User: Which surface of ribosome-binding factor A from Carboxydothermus hydrogenoformans does this minibinder cover?
Target: MRVLASHKHERTAQAIKEAVAAIISREVKDPRLGFVSVTKVDLARDLSQAKIYISVYGSEEDKKNSFIALNSAKGFIKGELASRVRLRIMPELYFVEDPSIEYGARIMEILEGLKKEAGENESES
Starting binder: SEGEEIRAQYSDEELHLIVYLAYKKAKEAAVRGDEKRFLEIVEEYRPYFEEGQLKMMIKGIRKIARRANQ

Here is the predicted structure of the unmutated complex.
């Protein structure tokens, strides 16, 4: 495969990701919604659907309640998205669990490196 | 802003992992009632969070801590 993914398509998926994340964090007021992160958007080429990958931080109960809240708010989220991102058509949104139990183990390794790097930037300000 | 510059140095996946660590550390402090440590962790990791995301984490953790103490 020699053809790279379209930059326009990728930019659109990123715009959807950013807009949906902002809508969820600032506009969805459902008390069943816990702490969630939008980790990825998989946008169909024809814009017919967008899979919104959600990582929920907390218990299995928090996960179930968060997905109930997100699915209940889908119409609201689509309406807000339409005002924030220019799309020829509004894709159907699917909230999909991001399955990563292994994040904890890898976080420790990465953060050891980050603390050393973060300490270097203070000499000139 | 300084936060925006810091976040730009990382991929989305890397930022997700950093936010997950912040959540774990802050939750552990809040559940044991260590409010000072909780706030220290929040301030330490603030530059890695996008707008609104940090408030969402704090709200979620406080809900969990309240349940743990009932």

Model: It covers a patch around the target's loop residues F35 and Y57. The binder's helix 2 rests V19 and Y23 against both, while helix 4 brings Q53, M56 and M57 to F35. At the edge, binder D12 forms a salt bridge with target K17. All structures and binding effects here are model predictions, and experiments might show otherwise.

User: What does K27E do in the binder's helix 2?

Model: Computed binding stays about the same. Neither side chain makes steady contact with the target, which probably explains why reversing the charge matters so little. The starting design remains the parent sequence.

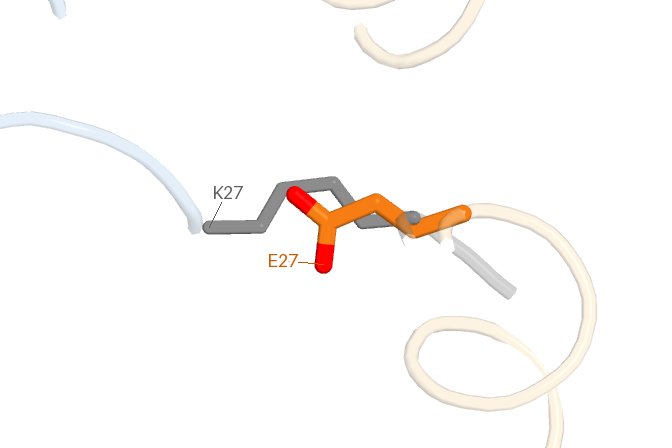
K27E has no target residue near enough to draw; close-ups show old side chains in gray, new ones in orange and target residues in blue. Dashes in these pictures mark polar contacts in a single prediction; a bond that most other predictions lack is treated as absent in the text.

User: And D12E, in the same helix?

Model: It scores level with the parent sequence in the predictions. The longer glutamate keeps the salt bridge to target K17, so either acid seems to serve. It is not carried forward.

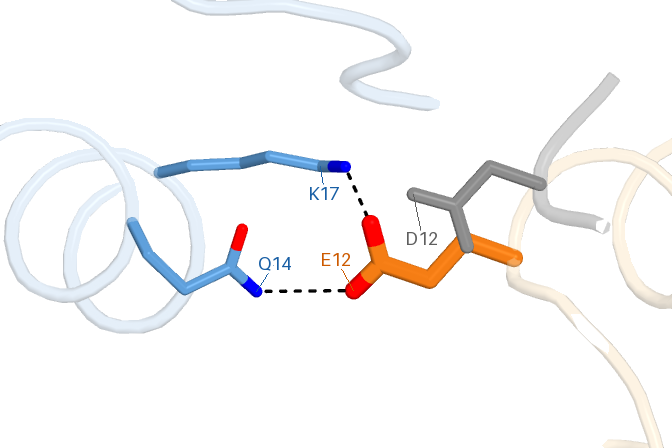
D12E is shown with target Q14 and K17.

User: What about Y23L?

Model: It is predicted to weaken binding and is dropped. The tyrosine lies against target F35 and Y57 and hydrogen-bonds to the Y57 backbone. Leucine has neither the ring nor the hydroxyl, a plausible cause, though the variant cannot be placed reliably enough to read its contacts.

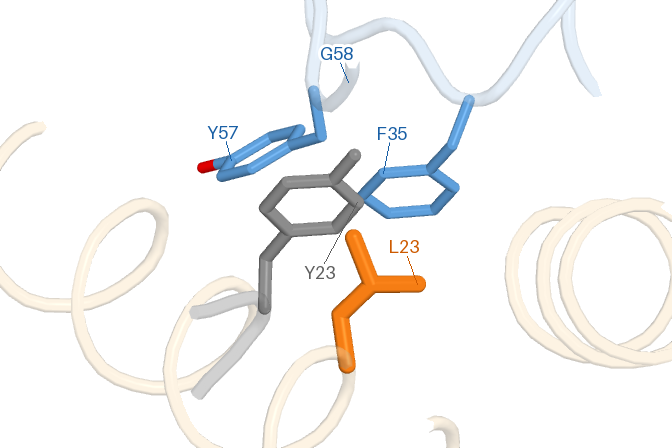
Y23L is shown with target F35, Y57 and G58.

User: How does G52D fare in helix 4?

Model: Predicted binding is essentially unchanged. Glycine only grazes target S25 and R26, whereas aspartate rests against R26 and forms a salt bridge. Binder M56 also loses touch with target I24. The new charge pair brings no net gain, so the parent sequence stands.

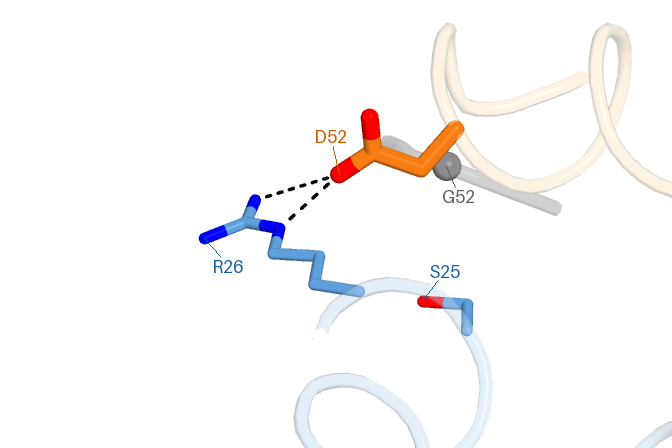
G52D is shown with target S25 and R26.

User: What happens with Y23V?

Model: Computed binding goes down, and the binder's placement is again uncertain. Valine, like leucine, cannot supply tyrosine's aromatic face or its hydrogen bond to the target backbone. Hydrophobicity alone appears insufficient here, and Y23 stays.

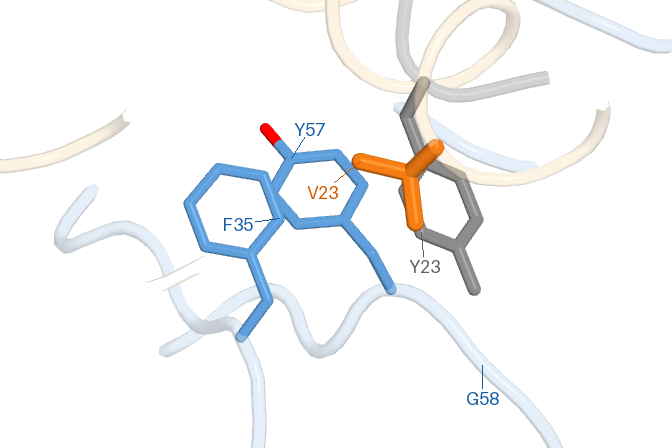
Y23V is shown with target F35, Y57 and G58.

User: And V19I+R67Y together?

Model: The pair makes no real difference to computed binding and is not kept. Isoleucine touches target F35 and Y57 just as valine does. In helix 4, tyrosine gives up arginine's salt bridge to target E61 and finds no steady partner. Both substitutions may be harmless, or their effects may cancel.

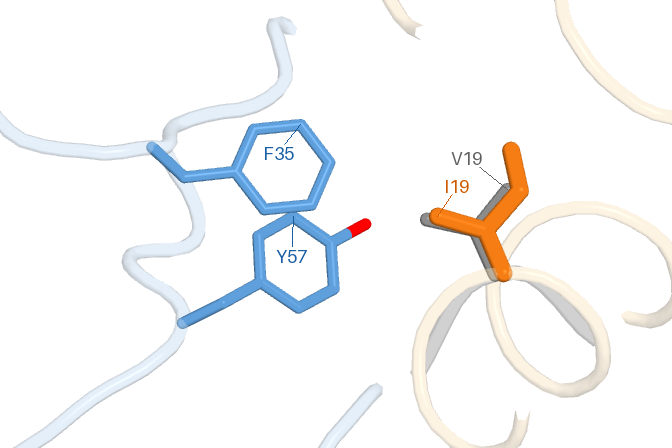
V19I is shown with target F35 and Y57.

User: What does M57E do?

Model: This candidate is predicted to bind more weakly, so it is set aside. The methionine, in helix 4, leans on target F35. The variant has no dependable pose, but a carboxylate is probably a poor partner for that nonpolar ring.

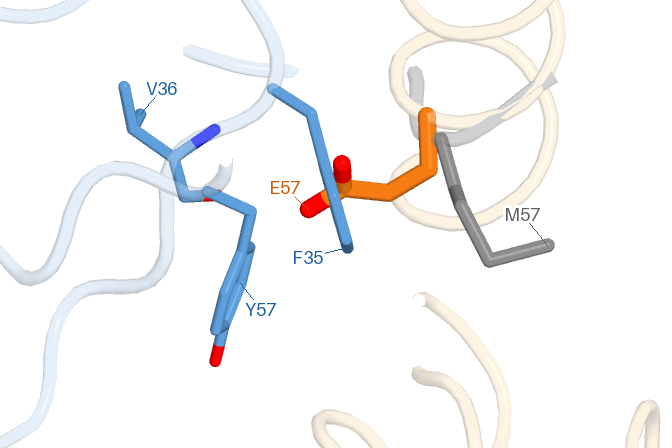
M57E, laid onto the earlier design's pose, is shown with target F35, V36 and Y57.

User: How about L17I in the binder's helix 2?

Model: Computed binding holds about steady. Neither isomer touches the target consistently in this design, so the different branching seems to matter little. Leucine stays.

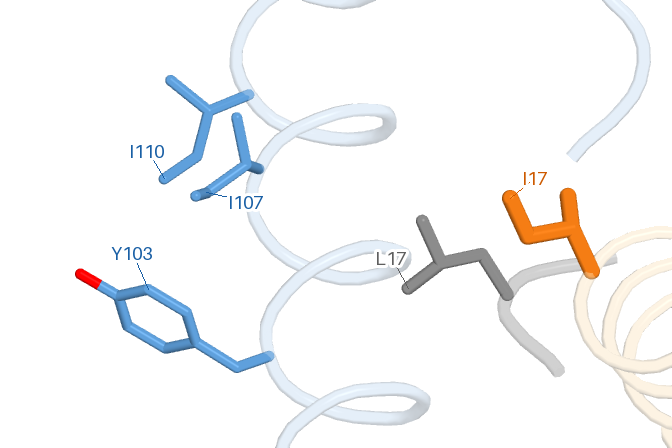
L17I is shown with target Y103, I107 and I110.

User: What about G60F in helix 4?

Model: Computed binding goes up sharply, and this becomes the parent sequence. Glycine has no steady contact, while phenylalanine settles against target G34, F35, Y57, G58 and D62. The ring probably fills empty space beside the target's aromatic pair, where the two target glycines let it approach the backbone closely. That evidently outweighs the lost contact between binder M56 and target I24.

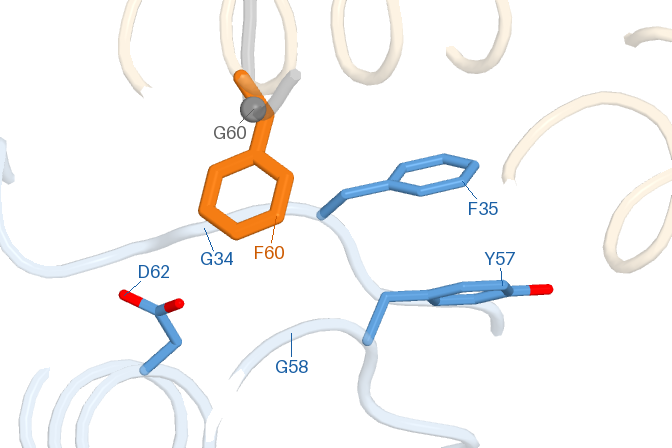
G60F is shown with target G34, F35, Y57, G58 and D62.

User: What does Y20F+M57W do on that background?

Model: It is computed to be strongly unfavorable and is discarded. In helix 2, F20 keeps tyrosine's contacts with target Y57, E102 and A105, and adds I101 and a backbone hydrogen bond to Y57. W57 still touches target F35. However, binder Y23 loses F35, and binder Q53 loses a hydrogen bond to target S37. The bulky tryptophan may crowd its neighbors, or the missing hydroxyl may matter, but neither substitution is tested alone.

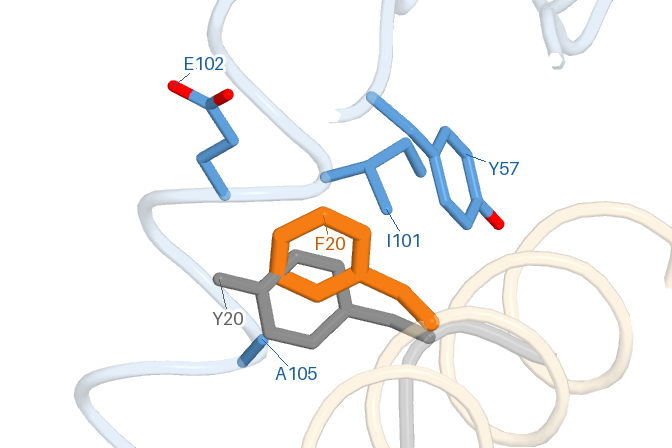
Y20F is shown with target Y57, I101, E102 and A105.

User: And D12E, now that F60 is present?

Model: Predicted binding hardly moves. Glutamate retains the salt bridge to target K17 and also hydrogen-bonds to Q14, a bond that may add little because it competes with water. The parent sequence is unchanged.

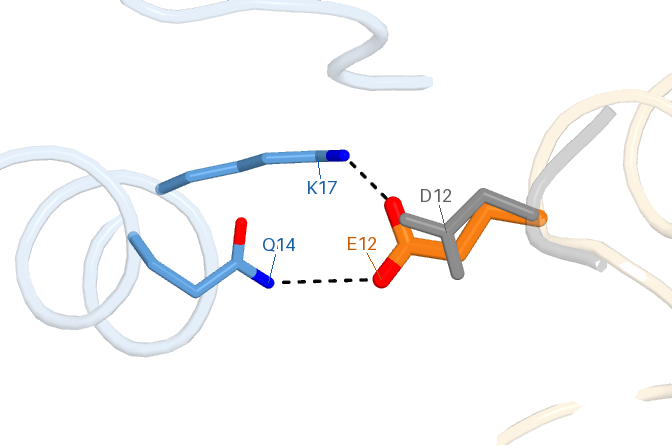
D12E, in the F60 design, is shown with target Q14 and K17.

User: What about D12E+G52H?

Model: The pair is predicted to strengthen binding, and both substitutions enter the parent sequence. E12 again engages target Q14 and K17. Histidine turns glycine's glancing contact into packing against target S25 and R26, with a hydrogen bond to R26, although binder Q53 loses its bond to target S37.

Since D12E alone is neutral on the same background, the gain probably comes from histidine. Its ring may cover this spot better than aspartate, though G52D is tested only without F60.

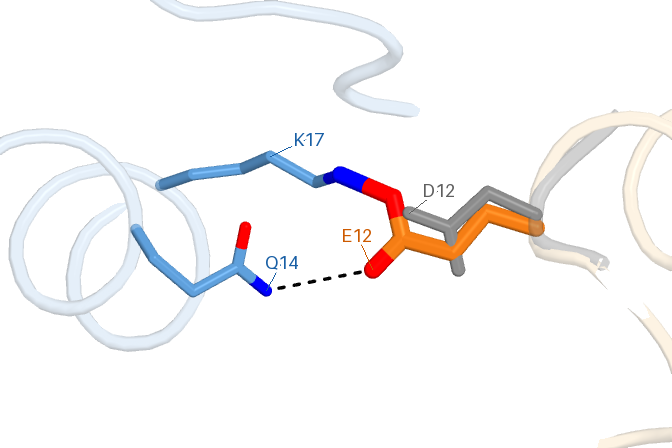
D12E, from the D12E+G52H candidate, is shown with target Q14 and K17.

User: How does E13L fare in helix 2?

Model: It scores far below the parent sequence in the predictions and is dropped. Glutamate has no steady target contact, and leucine merely brushes target I101. Elsewhere, binder F60 loses target Y57 and G58, and binder E12 loses Q14. Those losses could account for the drop, but the contacts do not explain how this substitution causes them.

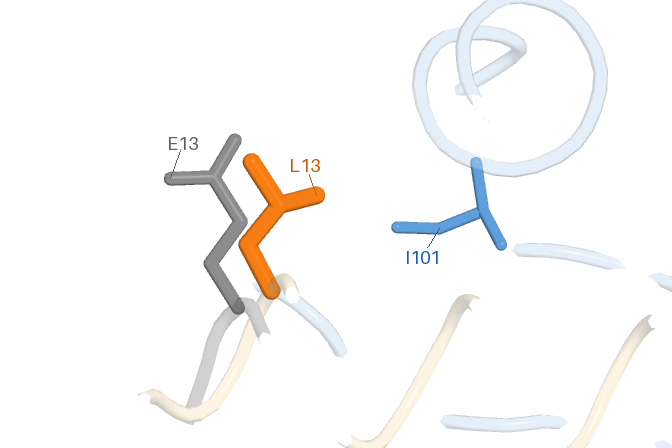
E13L is shown with target I101.

User: And E5A+E13L?

Model: Computed binding goes down steeply, so neither is kept. Position 5, in helix 1, makes no steady contact with either side chain. L13 again just grazes target I101, and F60 again loses target Y57 and G58, despite new contacts there from binder V19 and Y23. E13L alone is enough for a large drop, and E5A does not rescue it.

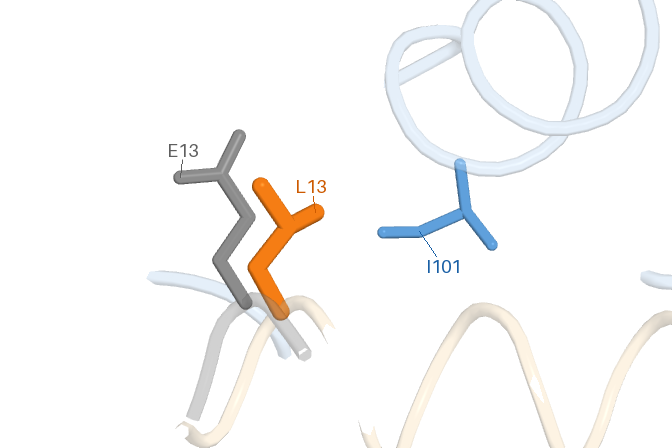
E13L, from the E5A+E13L candidate, is shown with target I101.

User: What does E12R do?

Model: It is predicted to weaken binding greatly and is discarded. Glutamate's links to target Q14 and K17 give way to a salt bridge with target D98 and a hydrogen bond to S100. The binder shifts, with H16 losing target T39, Y20 losing E102 and H52 losing S25. Both acids work here, so repulsion between arginine and target K17 is a likely cause.

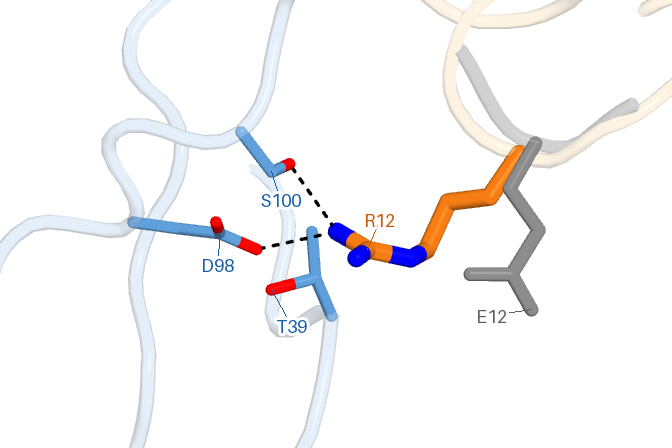
E12R, with the old binder laid onto the new pose, is shown with target T39, D98 and S100.

User: What about E5A+L17V?

Model: This candidate is predicted to bind far more weakly and is not adopted. Position 5 again has no steady contact. In the current parent sequence, binder L17 rests on target G104 and A105, whereas valine meets G104 and I107. The pose moves, with binder H16 losing target I101 and binder Y20 losing E102 and A105. Valine's shorter reach may be responsible, since the longer isoleucine is tolerated, but that result comes from an earlier background and E5A is never tested alone.

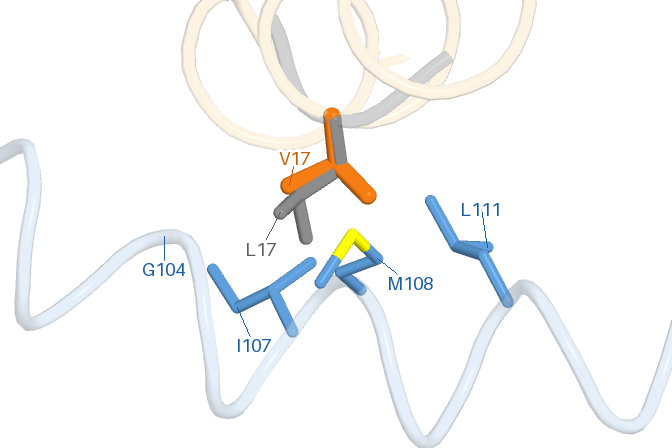
L17V, with the old binder laid onto the new pose, is shown with target G104, I107, M108 and L111.

User: Which design is best overall, and what does this target want from a binder?

Model: The best carries D12E+G52H+G60F. It is predicted to bind far more tightly than the starting design, with a confidently modelled interface.
Final binder: SEGEEIRAQYSEEELHLIVYLAYKKAKEAAVRGDEKRFLEIVEEYRPYFEEHQLKMMIKFIRKIARRANQ

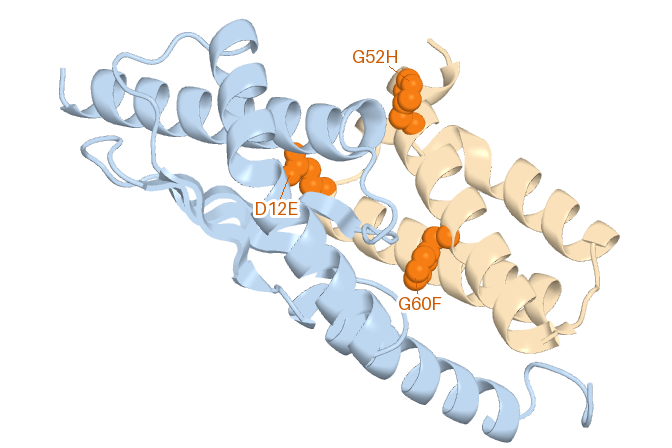
The final complex shows the target in pale blue, the binder in pale orange and the side chains that differ from the start as orange spheres.

The predictions favor aromatic and nonpolar packing around target F35 and Y57. Phenylalanine at binder position 60 gives the largest gain, supported by tyrosine at 23 and methionine at 57. Around that core, they favor histidine at 52 against target S25 and R26, and an acid at 12 facing target K17. Binder L17 and Y20 cover the target helix around A105 and seem worth keeping, though the evidence comes from paired substitutions.

The predictions argue against leucine or valine at 23, glutamate at 57, arginine at 12 and leucine at 13, as well as Y20F+M57W and E5A+L17V. An added salt bridge or hydrogen bond does not by itself raise computed binding, especially when the existing packing is disturbed.